The target is the Mutator MutT protein from an unclassified Geomicrobium: MKTRQMAVALINNQQGEYLFLKKRNDHDFLAGFYVPIGGHIRPEELINVKQACLREVYEETGLEQKDLHNVQYKYLLVRYVDDEIRLQYVFTMSTLGTPTSSEEGDLYWLTSEQLLTRRVTPPIKAMVEHFERDGKETNDMFVGTLGTGGWMQWSTLIDC

Our starting nanobody, numbered sequentially along its chain: EVQLQESGGGLVQAGGSLRLSCAASGSTFSSRNSGWYRQAPGKQREVVAVIFIGGQTDYVDSVKGRFTISRDNAKNTVYLQMNSLKPEDTAVYYCNVFGNDIDSKSEWGKGTLVTVSS

Predicted complex (target, then binder):
């Protein structure tokens, strides 16, 4: 059984919009989809997944740690797919900085309403909905699991 | 590893219909998101339709109401029913499987040619 571990950043601007990357239509994966900033965690980064997240933010947007505020570990997304355990460590943050696009695709500031109508995978849509409804109103951390019906199920990590 | 094989392409008159099939081996469609993409001559590949693990579907605007993606988990096969075909639907159609991860690598089929004559 293998594990796959990713760091993900939900980045807001002053207007509450989310920074997403639109994958090019000719890309090998998620072609034409909007995805949040993030990527694979390197083995040596597992002791500090926040630092892996900040590295991905810099690589994909040019935003440095000094440009990022209120960095919180907010979600752990856990999925079991094809004998693989997939973990996404999601950090929420805000910025006053101006991101620059990478080779992977163009960057967009999108409202939560726009994200619901764009080509975004269902777990990411559900996470943004949960953040808007519940997550941003508390300092709690949440665990999300994907059920067989494609629905995210949320639980609060109380004793963390 | 997943291996994908498309079938069902061919020559059809405008207004006609075709059903594309994509059979998988090595993994099941019930545990993966799946899609159909197309590439017309001289153009970039574009998404046509996707079906997510949970059964939710999404379509590019130009095919809404004409094309239907579906999945038969028992046969480990994904279908694209294409109705009311137009010459601009002429392309090589590729099926794929992909994950929900932002860096998940897609597995692609070899493609099947659809030609719609006026």
């Amino acid at each position: 059984m293998k594990t796959r571990q990713m760091a993900v950043a939900l980045i807001n601007n002053q207007q509450g919009e989310y920074l997403f990357l639109k994958k090019r239509n000719d890309h090998d994966f998620l072609a034409g989809f909007y995805v949040p900033i993030g990527g694979h965690i390197r083995p040596e980064e597992l002791i500090n997944v926040k630092q892996a997240c900040l590295r991905e933010v810099y690589e994909e947007t040019g935003l440095e740690q000094k440009d990022l505020h209120n960095v919180q570990y907010k979600y752990l997304l856990v999925r079991y797919v094809d004998d693989e355990i997939r973990l996404q460590y999601v950090f929420t943050m805000s910025t006053l900085g101006t991101p620059t696009s990478s080779e992977e695709g163009d960057l967009y500031w999108l409202t939560s309403e726009q994200l619901l109508t764009r080509r975004v995978t269902p777990p990411i849509k559900a996470m943004v909905e949960h953040f808007e409804r519940d997550g941003k109103e508390t300092n709690d951390m949440f665990v999300g699991t994907l059920g067989t019906g494609g629905w995210m199920q949320w639980s609060t990590l109380i004793d963390c | 590893e997943v291996q994908l094989q498309e079938s069902g392409g061919g020559l059809v008159q405008a207004g006609g219909s075709l059903r594309l099939s994509c059979a998988a081996s090595g993994s099941t469609f019930s545990s993966r998101n799946s899609g159909w993409y197309r590439q017309a001559p001289g153009k970039q590949r574009e998404v046509v339709a996707v079906i997510f693990i949970g059964g939710q579907t999404d379509y590019v605007d130009s095919v809404k109401g004409r094309f239907t993606i579906s999945r038969d988990n028992a046969k480990n096969t994904v279908y694209l029913q294409m109705n009311s075909l137009k010459p601009e639907d002429t392309a090589v159609y590729y099926c794929n499987v992909f994950g929900n991860d932002i860096d998940s690598k897609s597995e692609w089929g070899k493609g099947t040619l659809v030609t719609v004559s006026s």

All the structures and outcomes here are computational predictions about the binding interface, not measurements.

We begin in the binder's CDR3 with D101Y and D103Y. D101 forms salt bridges with target R4, R79 and R86 and hydrogen-bonds to Q88, while D103 rests against target M6 and F29. On a quick pass, the pair seems to hurt predicted binding badly. No reliable bound structure emerges. Taking an acid away from three arginines is a plausible cause, though either mutation could contribute.

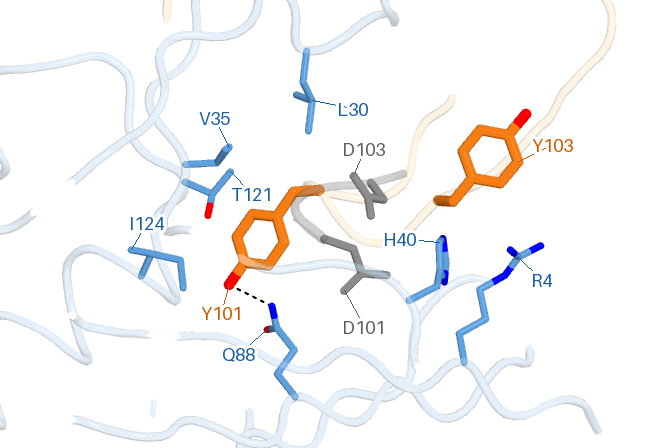
D101Y and D103Y near target R4, H40 and Q88, with old side chains gray, new ones orange and target residues blue. These views use one predicted model apiece and draw its polar contacts as dashes; the description keeps to bonds found in a majority of the models.

Next, D58I replaces a CDR2 aspartate that pairs with target R119. Under this mutation, computed binding is far worse, and the binder cannot be placed with confidence. Isoleucine has no charge to offer the arginine, so that salt bridge probably matters.

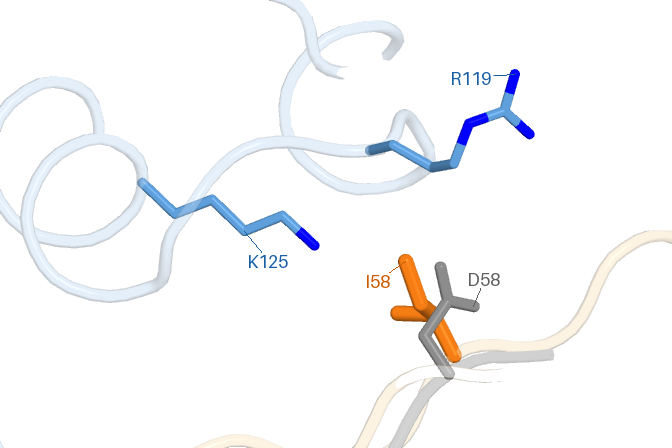
D58I with target R119 and K125.

D103E lengthens the acid lying against target M6 and F29. Carrying it, the binder is expected to attach about as firmly, so the start remains the running best. E103 contacts target M6, G39 and H40 and makes hydrogen bonds with R4 and H40. It also approaches the target's E56, where repulsion may cancel any gain.

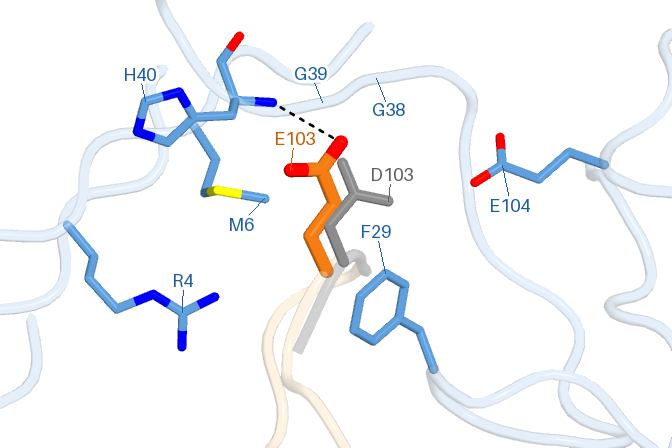
D103E among target R4, M6, F29 and H40.

D101Q puts a neutral amide in place of the acid facing the three target arginines. In the model, this renders the binder far less sticky, with no dependable bound arrangement. Glutamine can still hydrogen-bond, which suggests that the negative charge is what counts here.

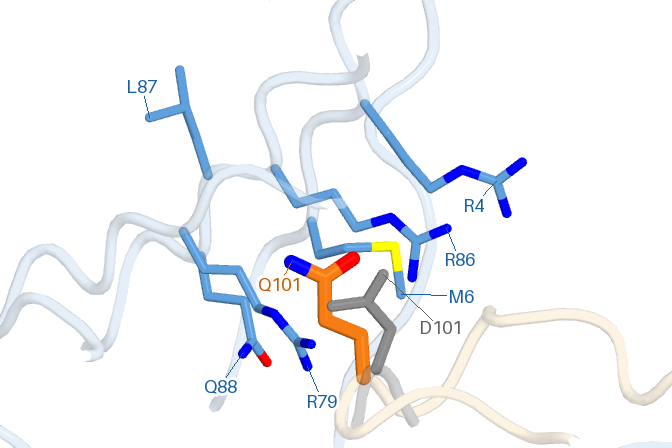
D101Q with target R4, R79, R86 and Q88.

In CDR2, F52 sits against target F33, T121 and P122. Introduce F52Y and what you get is essentially no shift in predicted binding, so we keep phenylalanine. Tyrosine still meets F33 and P122, though not T121, and the shared ring likely does most of the work.

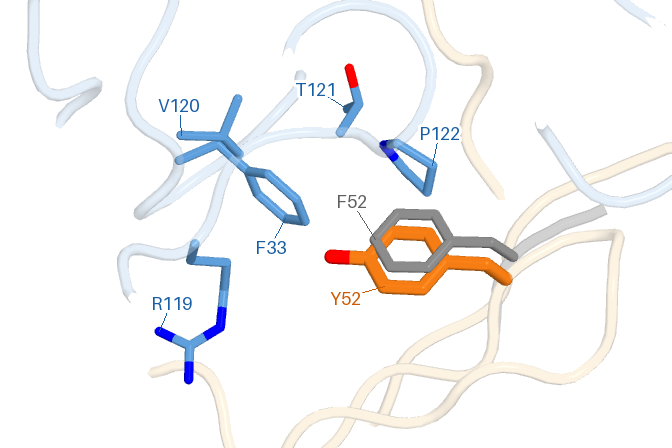
F52Y beside target F33, T121 and P122.

Now take Q56N with S104I. Q56 in CDR2 only grazes target P122 and G150, and S104 in CDR3 brushes target R4, F29 and R86. At first look, this variant seems to damage modelled binding severely. It yields no trustworthy complex, and those faint original contacts don't explain why.

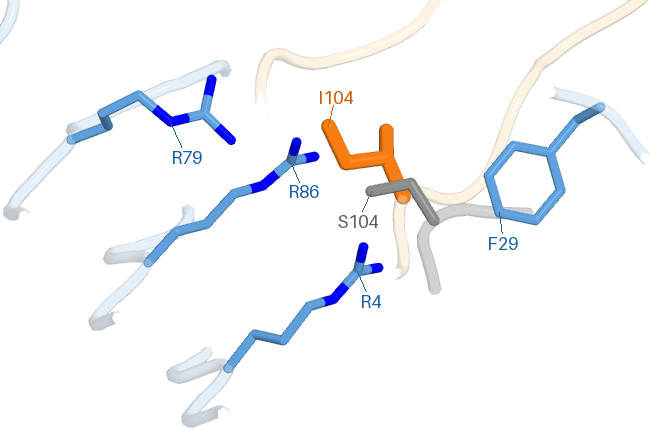
S104I with target R4, F29, R79 and R86.

Over in CDR1, R32Y replaces an arginine that forms a salt bridge with target D82. Under R32Y, predicted binding is better, and this becomes the running best. The tyrosine both hydrogen-bonds to D82 and lies against it, a fit that may more than repay the lost charge pairing.

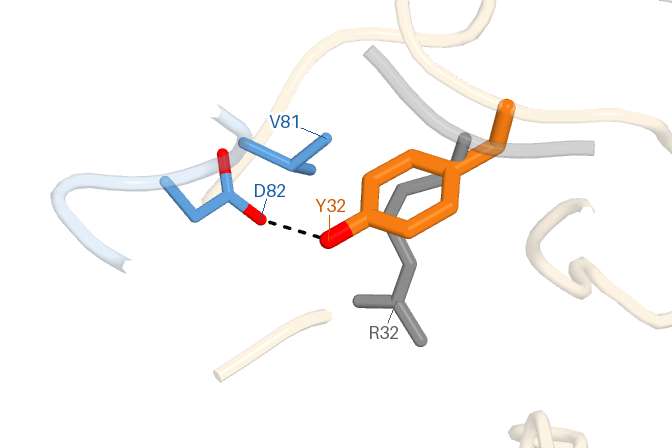
R32Y beside target V81 and D82.

On that background come F52L and G99N. F52 leans on target F33 and P122, while G99 in CDR3 hardly reaches target L30 and R79. Carrying both mutations, the binder is predicted to hold far less firmly, and its placement becomes uncertain. Losing the aromatic ring, crowding the space at the glycine, or both could be responsible.

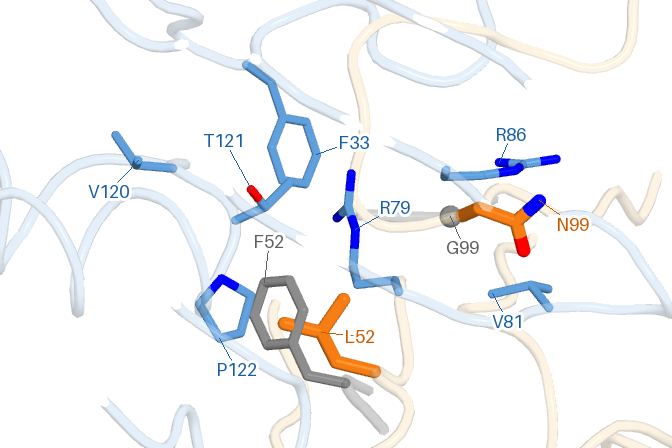
F52L and G99N with target F33, R79 and P122.

S104D puts an acid where serine makes glancing contact with target R4, F29 and R86. In the computed complex, it makes the binder stickier, and D104 joins Y32 in the running best. The aspartate forms a salt bridge with target R86, probably helping by matching this positive patch. Other contacts shift too: binder D103 gains a backbone hydrogen bond to target R4, while binder S27 loses its bond to target D82.

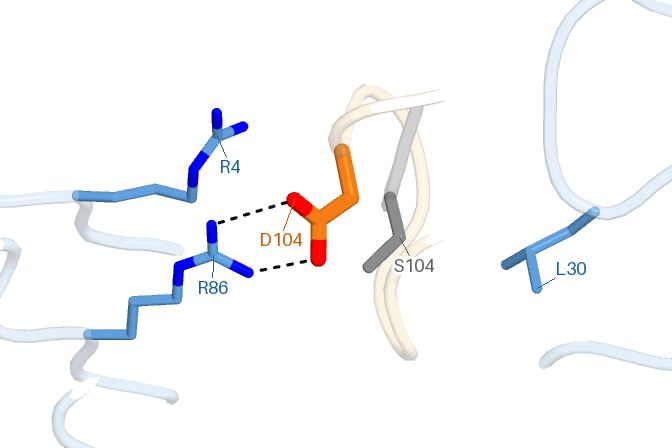
S104D with target R4, L30 and R86.

The next variant pairs T28D, at a CDR1 position with no lasting target contact, with D104E, which lengthens the acid bridging to target R86. Introduce these and you get a decline in predicted binding. E104 keeps the bridge and the binder's D28 still finds no steady partner, so the contacts offer no clear explanation.

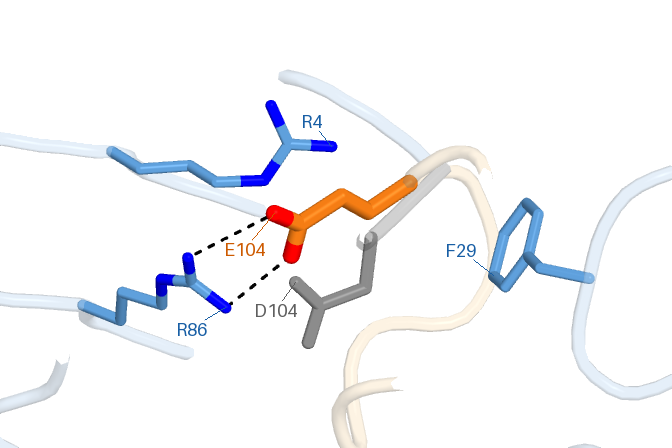
D104E with target R4, F29 and R86.

F52M trades the ring lying on target F33, T121 and P122 for a flexible hydrophobic chain. A quick check says it hurts predicted binding a great deal. Methionine reaches the same residues, although binder Q56 loses touch with target P122, and binder D101 with target M6. Since tyrosine is tolerated and the leucine variant is not, this site appears to want a flat aromatic ring.

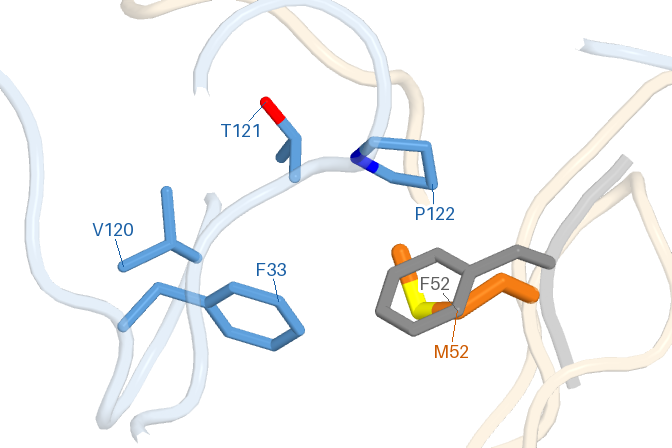
F52M against target F33, T121 and P122.

Now consider Y32K with D104S. Y32 touches target V81 and hydrogen-bonds to D82, and D104 pairs with target R86. Under these mutations, modelled binding is far worse. K32 forms a salt bridge with D82 but sits near the like-charged R86, while S104 hydrogen-bonds to target R4. Adding a positive charge near R86 while removing its acidic partner may be the trouble.

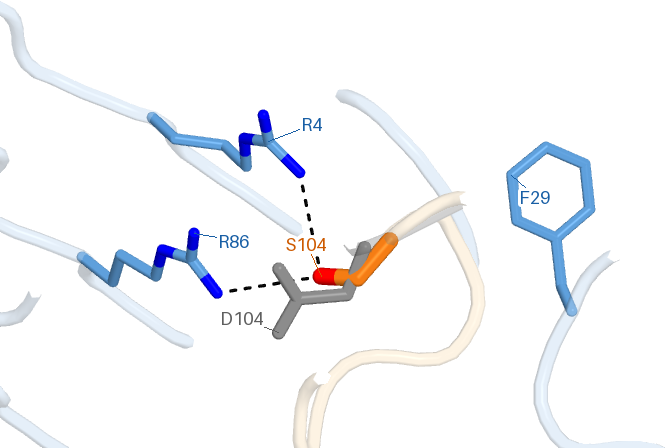
D104S near target R4, F29 and R86.

Y32K comes up again, this time with D101E. The tyrosine lies on target V81 and D82, while D101 touches target M6, bridges to R79 and R86, and hydrogen-bonds to Q88. Carrying this pair, the binder is expected to attach far more firmly, so the running best now has K32, E101 and D104.

K32 pairs with D82, and E101 keeps both bridges while nestling against M6, R86 and Q88. Binder I53, F98 and I102 also pick up target L146, F29 and V8, respectively. The longer acid may seat the loop better, and keeping D104 may make the lysine easier to accommodate, but neither mutation is tested alone.

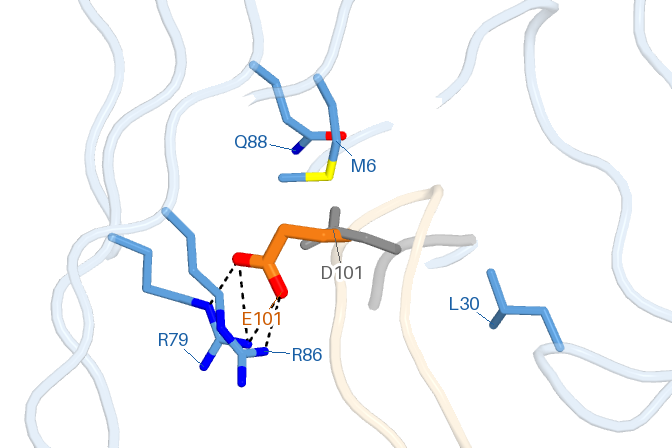
D101E among target M6, R79, R86 and Q88.

F98R and D104R put two arginines into CDR3. F98 sits among target F29, L30 and F33, and D104 now bridges to target R4 and R86. In the prediction, the pair leaves the binder far less sticky, without a credible bound position. Both changes look costly, since one brings charge to a hydrophobic patch and the other sets positive against positive.

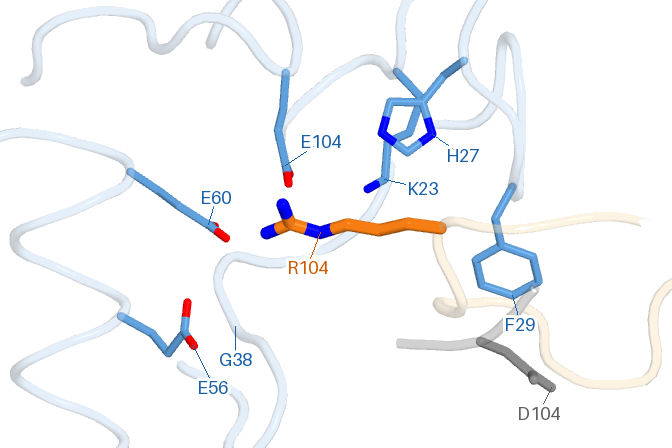
D104R overlaid on the earlier design's pose, with target K23, H27, F29 and E56.

Y59D changes a CDR2 residue that skims target R119, and its companion E101I replaces the acid paired with target R79 and R86. Introduce both and you get a steep decline in computed binding. D59 still only skims R119, while I101 rests on target L77, R79 and Q88 with no salt bridges. Binder R45 also loses its hydrogen bonds to target N25 and H27. The lost charge at 101 is the likelier cause, given D101Q, though Y59D may contribute.

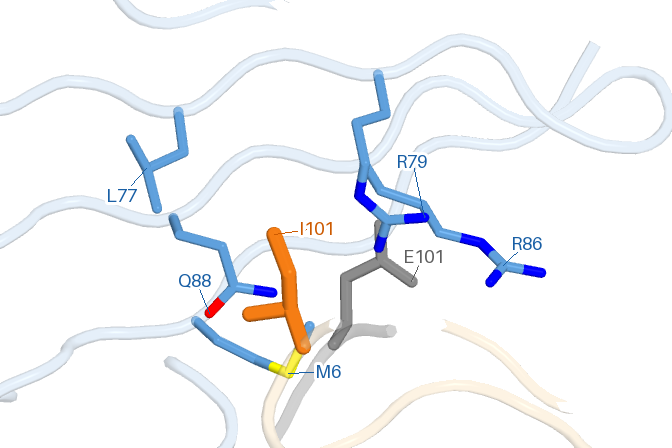
E101I with target L77, R79, R86 and Q88.

The best design overall carries R32K, D101E and S104D, and its predicted binding is far better than that of the start: EVQLQESGGGLVQAGGSLRLSCAASGSTFSSKNSGWYRQAPGKQREVVAVIFIGGQTDYVDSVKGRFTISRDNAKNTVYLQMNSLKPEDTAVYYCNVFGNEIDDKSEWGKGTLVTVSS

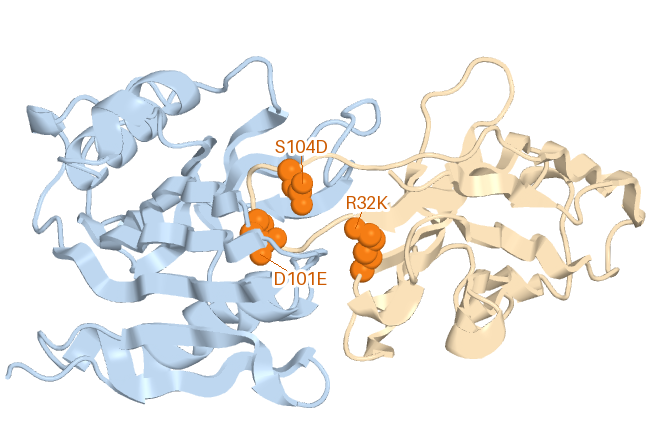
The whole final complex, with the target pale blue, the binder pale orange and side chains that differ from the start as orange spheres.

So what does this target want? The predictions favor acids facing its arginines: binder 101 against R79 and R86, an aspartate at 104 against R4 and R86, and D58 against R119. Binder 32 should offer a partner to target D82. Tyrosine improves on arginine there, while lysine does well in company with E101 and D104.

They also favor an aromatic ring at binder 52, against target F33 and P122. The best model keeps hydrophobic side chains in CDR3 too, with F98 on target F29, L30 and F33, and I102, which is never varied, on target M6, V8 and P36.

What the predictions advise against is neutralizing binder 58 or 101, giving up the ring at 52, or putting arginines at 98 and 104 together.